Client: The target is a metallo-beta-lactamase domain-containing protein from Cellulomonas: MIDPAVTAREVDGLTAAIRSRGWTPVAVWSTHAHWDHVLDGPALAHLPRWSAGVPATDRETLAAERDADPELARSGEPPAPVAAAATDFPRRSPGALDWPGPTVQVLVHAAHARPHTALFLPDAGALVAGDMLSDVEIPLLDLSADDPVGDYLSALGLLEATGASVVVPGHGHVGSDLGRRLAADRAYLSALVDGVETTDDRCALPWTAAAHAAHRDAVGR

The starting nanobody, numbered sequentially, is: QVQLVESGGGLVQAGGSLRLSCAASGFTFSDYLVRWYRQAPGKEREWVAAIFPNGDNTYYADSVKGRFTISRDNAKNTVYLQMNSLKPEDTAVYYCNVIEINTLEPNEEYWGQGTQVTVSA

The predicted pose of the binder on its target:
Amino acid sequence: MIDPAVTAREVDGLTAAIRSRGWTPVAVWSTHAHWDHVLDGPALAHLPRWSAGVPATDRETLAAERDADPELARSGEPPAPVAAAATDFPRRSPGALDWPGPTVQVLVHAAHARPHTALFLPDAGALVAGDMLSDVEIPLLDLSADDPVGDYLSALGLLEATGASVVVPGHGHVGSDLGRRLAADRAYLSALVDGVETTDDRCALPWTAAAHAAHRDAVGR
Amino acid sequence: QVQLVESGGGLVQAGGSLRLSCAASGFTFSDYLVRWYRQAPGKEREWVAAIFPNGDNTYYADSVKGRFTISRDNAKNTVYLQMNSLKPEDTAVYYCNVIEINTLEPNEEYWGQGTQVTVSA
Repeated sequence: MIDPAVTAREVDGLTAAIRSRGWTPVAVWSTHAHWDHVLDGPALAHLPRWSAGVPATDRETLAAERDADPELARSGEPPAPVAAAATDFPRRSPGALDWPGPTVQVLVHAAHARPHTALFLPDAGALVAGDMLSDVEIPLLDLSADDPVGDYLSALGLLEATGASVVVPGHGHVGSDLGRRLAADRAYLSALVDGVETTDDRCALPWTAAAHAAHRDAVGR
Repeated sequence: QVQLVESGGGLVQAGGSLRLSCAASGFTFSDYLVRWYRQAPGKEREWVAAIFPNGDNTYYADSVKGRFTISRDNAKNTVYLQMNSLKPEDTAVYYCNVIEINTLEPNEEYWGQGTQVTVSA
């Protein structure tokens, strides 16, 4: 299970759906340290939680960030609890997860958060992207990094090399359009670096418009 | 310190074959994702093929799938690109690239100097 949902009902419902298929969850994966990617549930709390060396973050701070989220507050749903810190994932070989399931190639990068992971499942041609390759969000930069655009472009090249036929983003919709998502994100970053007005319609949401303004202040002219 | 040297480029007729080599020194090659890129005159550099360190899984751009084969020899620190059924549109400078994937830090990336491939009609 990778980055479970944010309400207690959502996490319980997901766990029940897995069990109703006759599946047994064996681990939980956190792609990065943001509050919405480190949540837990009663049926998951005893499972190993893996990441690519995501630093332990203060659980009280994460809970405060979660509880401050206006969209979660508007839902009226009890939030999912903050999980215990993840441990580094077990390695079968360089970049391979050591587990009984299908082959998973772990792709570690610094786009958006450091560290951040994507999981590539070559047998299915599926890329679980974390907070990358969204059809609804622009590239969200780590503005605390020395070269946030360079870090993001490097990560896009890493994801491109998978040739994935299915993209599963952390935010947005599953798609079969890896090439188009790559091109859209590269075009956004090029316009940002060149100080050219973006035509990316993903900037139309309040939080993406705010993120874009912050990007222009930090990177653009 | 880190060096990538491509070789094996040249002039070939359409339908012909070439084998490119990328020799690496100054690092542990087996921990890196190795990629081939190409750049035609006046065009942006494009990804062609990749080989992952674990299990030597290989992936290809749609334009070369079924015609090109990437392979590696970790004992020789060398990666190969076998290019079959070459077309005039395959004419480009071909670059070897490596990027580290087994790190908790931002990925280190290295480029070779490139080798010219020219496919005549």

Consultant: Every structure and binding effect discussed here is computed, and none is measured.

Client: The first trial is I101Y in CDR3, where Ile101 has no reliable contacts because the starting complex is uncertain. Does the mutation favour binding or disfavour it?

Consultant: It favours predicted binding and becomes the parent sequence. Tyr101 hydrogen-bonds to the backbone of target Pro94, lies against Gly95, Leu107 and Leu158, and pairs its own backbone with Val108. A ring with a polar tip probably suits this mix of greasy side chains and exposed backbone.

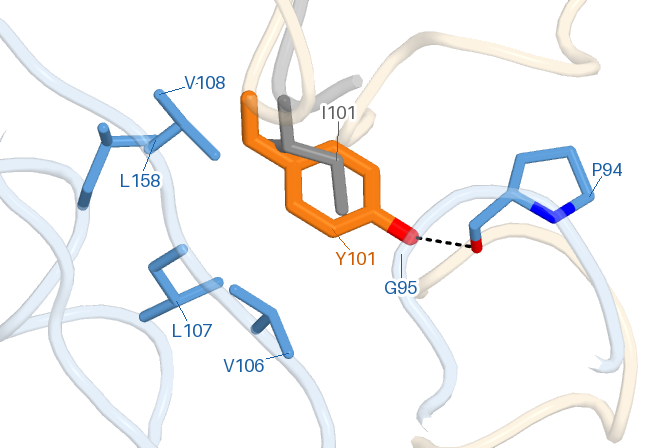
I101Y, with the old side chain gray, the new one orange, and target residues including Pro94, Leu107 and Val108 blue. Dashes in these pictures mark polar contacts in a single prediction; the text goes by what most predictions agree on, which may be fewer bonds.

Client: Would you expect Y101L, replacing the tyrosine that makes those contacts, to help engage the target?

Consultant: No, it should hinder engagement greatly. The complex becomes uncertain again. Leucine is hydrophobic, but lacks the ring and hydroxyl that may anchor the loop.

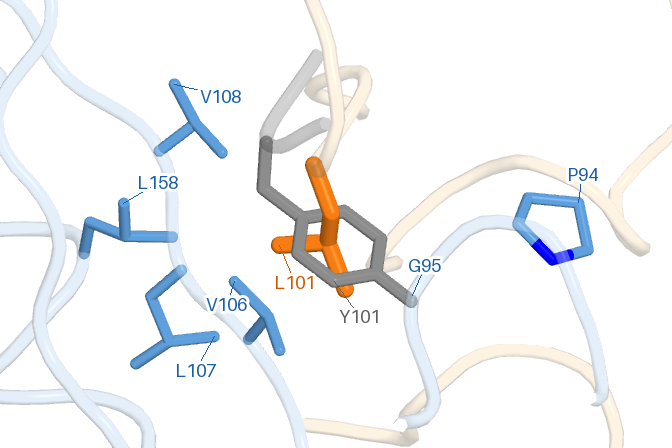
Y101L with target Pro94, Gly95, Leu107 and Val108.

Client: Phe52 in CDR2 rests against target Gln105 and Leu107. Is the F52Y variant a stronger binder?

Consultant: No, it is predicted to be far weaker, with no dependable placement on the target. The added hydroxyl may be costly to accommodate there.

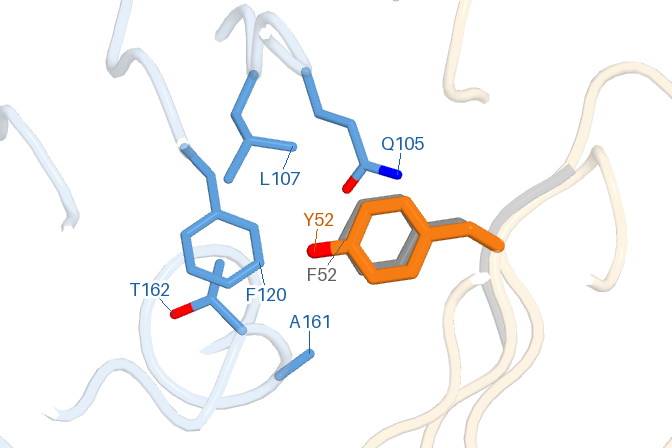
F52Y laid onto the parent's pose, with target Gln105, Leu107 and Thr162.

Client: Asn102 in CDR3 hydrogen-bonds to target Arg91 and touches Gly95. Say what N102F does to the interaction.

Consultant: It tightens the modelled interaction greatly, so the parent now carries I101Y/N102F. Phe102 nestles among target Phe89, Arg91, Pro94, Gly95 and Val108, and burying its ring probably outweighs the lost hydrogen bond. Elsewhere, binder Trp47 gains target Gly163, while binder Leu104 loses target Ala52.

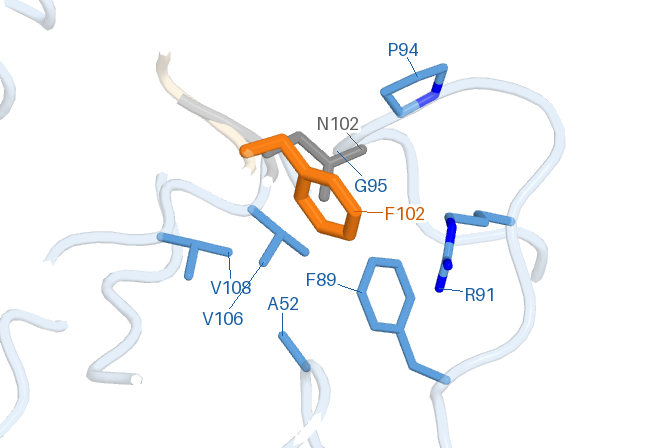
N102F with target Phe89, Arg91, Pro94, Gly95 and Val108.

Client: Ala50 in CDR2 just grazes target Ala161. My colleague thinks A50D binds more poorly than the parent sequence. Is that true?

Consultant: The prediction agrees, by a wide margin, and yields no trustworthy binding arrangement. Aspartate probably puts a poorly solvated charge beside the target's methyl group.

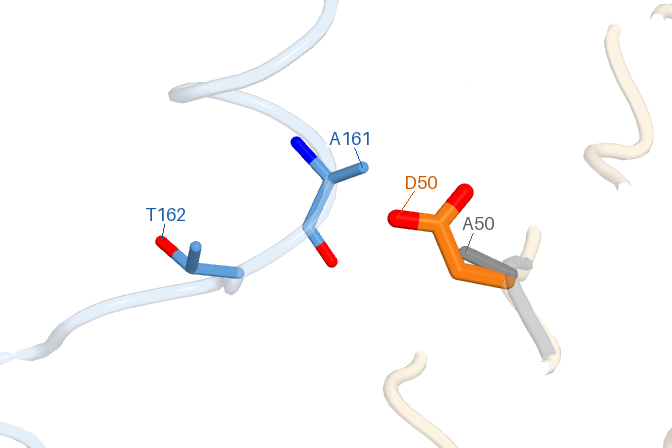
A50D laid onto the parent's pose, with target Ala161 and Thr162.

Client: In this parent, binder Tyr101 touches target Leu107 and bonds to the backbones of Pro94 and Val108. Does Y101T favour binding or disfavour it?

Consultant: It strongly disfavours predicted binding, leaving the complex unresolved. Threonine has a hydroxyl, but is presumably too short to span the same site.

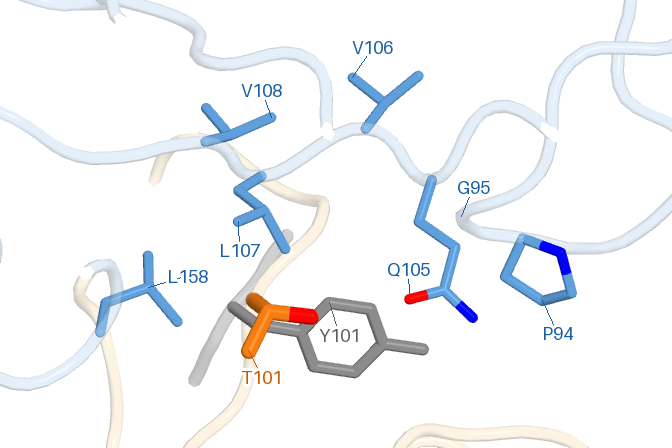
Y101T with target Pro94, Leu107 and Val108.

Client: Ile99 in CDR3 leans on Ser154 in a target helix. Would you expect I99Y to help engagement?

Consultant: No, it should hinder it severely, and no convincing complex emerges. Tyrosine may be too bulky beside the helix.

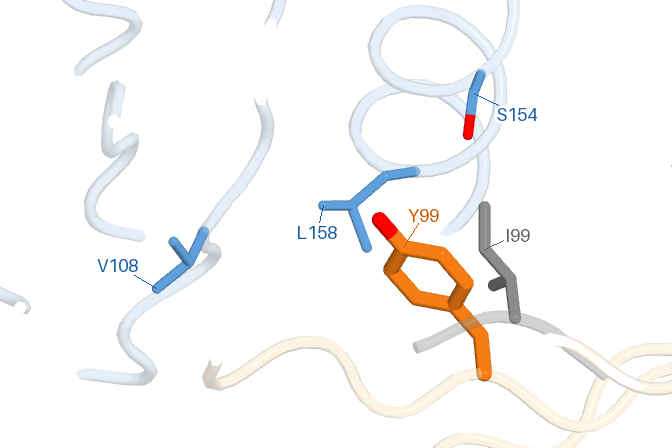
I99Y with target Val108, Ser154 and Leu158.

Client: Thr103 in CDR3 only brushes target Val108. Is T103V a stronger binder?

Consultant: No, it is computed to be much weaker, and its placement is uncertain. The contacts don't explain this. Valine has nearly the same shape, so perhaps threonine's hydroxyl supports the loop or prefers to face water.

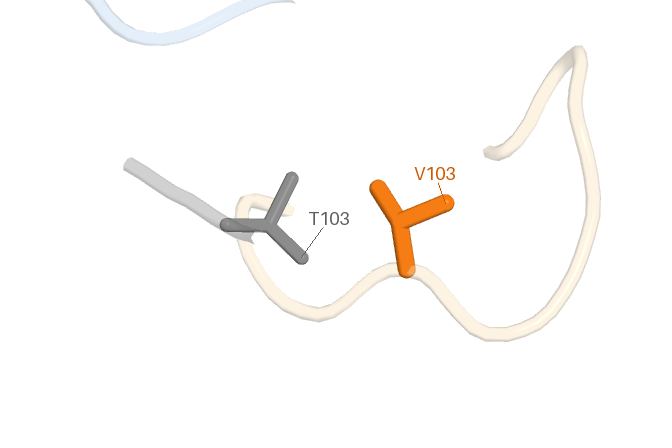
T103V laid onto the parent's pose, with no target residue close enough to be drawn.

Client: Back at binder Ile99, against target Ser154, say what I99E does to the interaction.

Consultant: It loosens the predicted interaction drastically, with no reliable binding geometry. Since both a large aromatic and an acid fare badly, I infer that this position prefers a compact hydrophobic side chain.

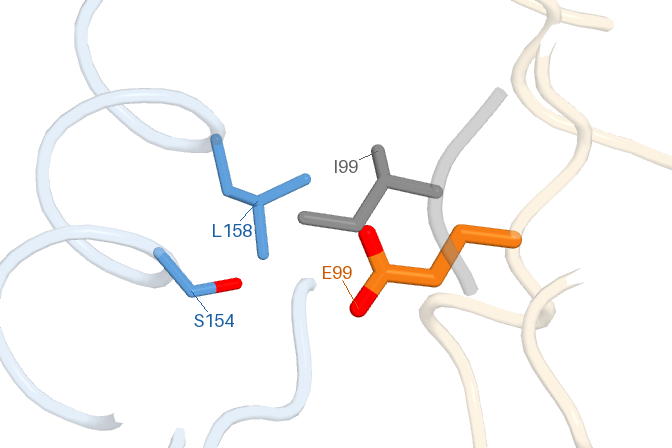
I99E with target Ser154 and Leu158.

Client: Glu105 in CDR3 forms a salt bridge with target Arg114. Is my colleague right that E105P binds more poorly than the parent?

Consultant: Yes, according to the prediction. Pro105 touches target His109, Ala110 and Arg114, with its backbone hydrogen-bonding to that arginine, and binder Ile99 gains target Leu158. But the salt bridge goes, and binder Tyr101, Phe102 and Trp47 lose target Pro94, Phe89 and Gly163, respectively. Proline may reshape the loop enough to unsettle its aromatic anchors.

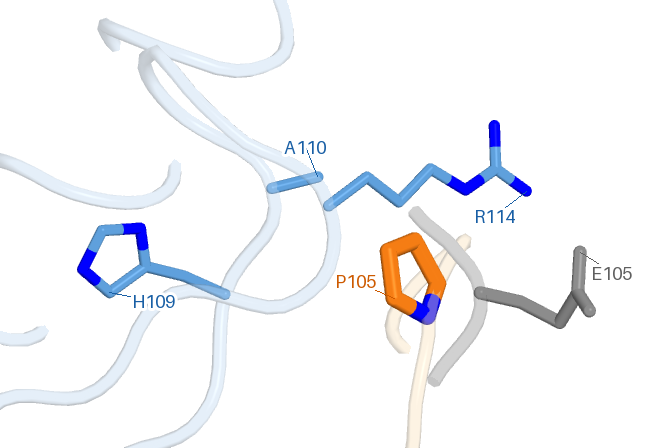
E105P with target His109, Ala110 and Arg114.

Client: Tyr59 in CDR2 lies against target Phe120 and Thr162. Does Y59S favour binding or disfavour it?

Consultant: It favours modelled binding and joins I101Y/N102F in the parent sequence. Ser59 trades those contacts for a hydrogen bond to the backbone of target Ala161, while binder Trp47 loses target Gly163. A small polar side chain probably fits better near the end of this helix.

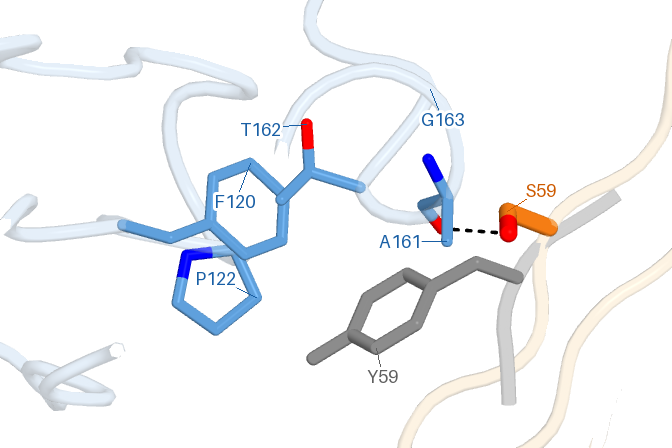
Y59S with target Phe120, Ala161 and Thr162.

Client: Binder Tyr101 still contacts target Pro94, Leu107 and Val108. Would you expect Y101L to help engagement in this parent?

Consultant: No, it should hinder it, though less severely than before. Leu101 keeps the Leu107 contact and Val108 backbone pairing, but loses the Pro94 bond. Binder Phe102 loses target Phe89 and Arg91, binder Phe52 shifts from target Leu107 to Ala161, and binder Asn54 gains a hydrogen bond to target Ser93. Tyrosine thus seems to help seat its neighbours too.

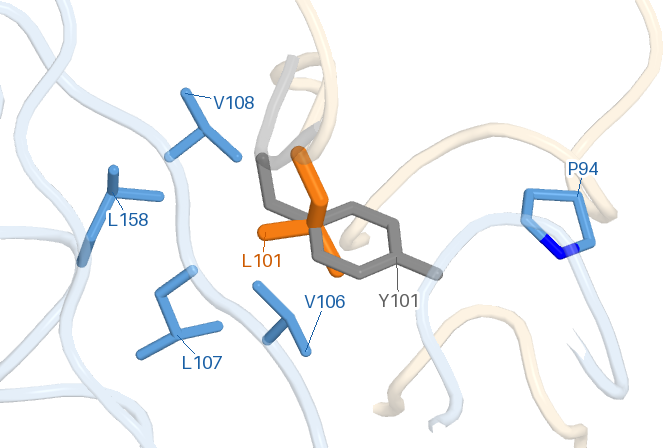
Y101L with target Pro94, Leu107 and Val108.

Client: Binder Phe52 still rests on target Gln105 and Leu107. With Ser59 present, is F52Y a stronger binder?

Consultant: No, it is again predicted to be weaker, though by less. Tyr52 keeps those contacts and adds target Thr162, so lost contacts don't explain it. Its hydroxyl finds no hydrogen bond to the target, which may leave the cost of shedding water unpaid.

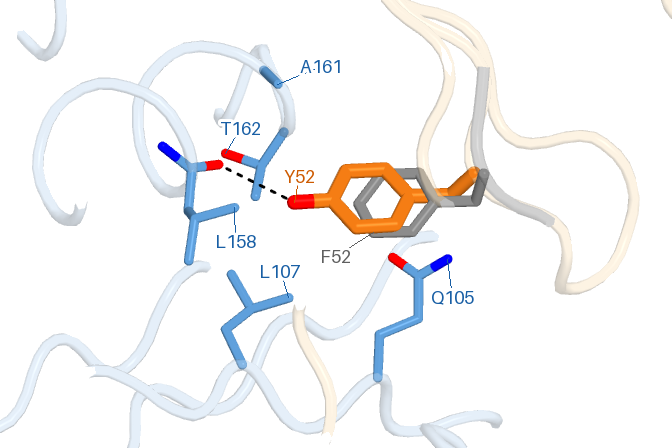
F52Y with target Gln105, Leu107 and Thr162.

Client: Asp31 in CDR1 has no persistent contact with the target. Say what D31N does to the interaction.

Consultant: Nothing notable; the predicted interaction holds, and the parent keeps Asp31. Asn31 makes no lasting contact either, so this charge probably matters little.

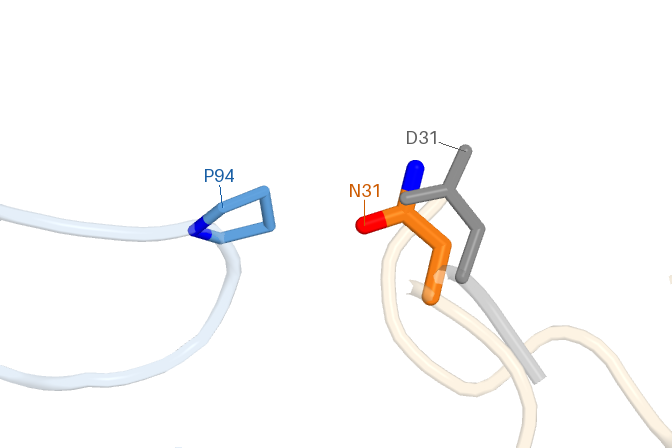
D31N with target Pro94.

Client: Which design is best overall?

Consultant: Y59S/I101Y/N102F, which has a confidently modelled interface and far better predicted binding than the start: QVQLVESGGGLVQAGGSLRLSCAASGFTFSDYLVRWYRQAPGKEREWVAAIFPNGDNTSYADSVKGRFTISRDNAKNTVYLQMNSLKPEDTAVYYCNVIEYFTLEPNEEYWGQGTQVTVSA

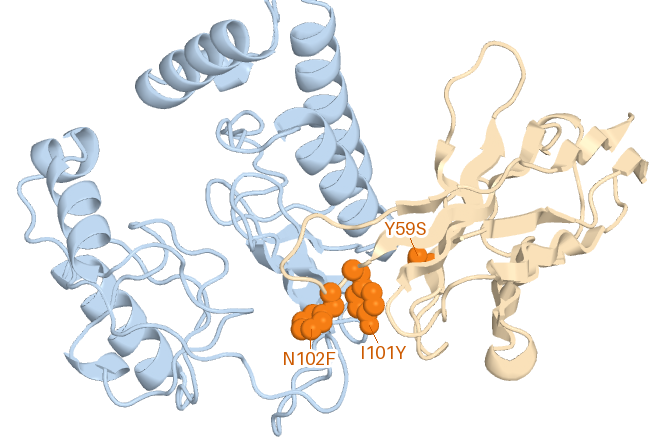
The whole final complex, with the target pale blue, the binder pale orange and the side chains that differ from the start as orange spheres.

Client: What does this target want from a binder?

Consultant: The predictions favour neighbouring aromatics in CDR3. Tyrosine at 101 covers target Leu107 and bonds to the Pro94 backbone, while its main chain pairs with the strand at Val108. Phenylalanine at 102 occupies the largely hydrophobic site around target Phe89 and Pro94. They also favour phenylalanine at binder 52, against target Gln105 and Leu107, and small residues near target Ala161: alanine at binder 50 and a hydrogen-bonding serine at 59.

Binder Leu33, Arg35 and Trp47 also meet that helix, binder Asn57 bonds to target Gln105, and binder Asn107 bonds to the target Val108 backbone, though these binder positions are untested.

On the binder, the predictions favour keeping Ile99, Thr103 and Glu105. They argue against acids at 50 or 99, tyrosine at 52 or 99, shorter non-aromatic residues at 101, valine at 103 and proline at 105.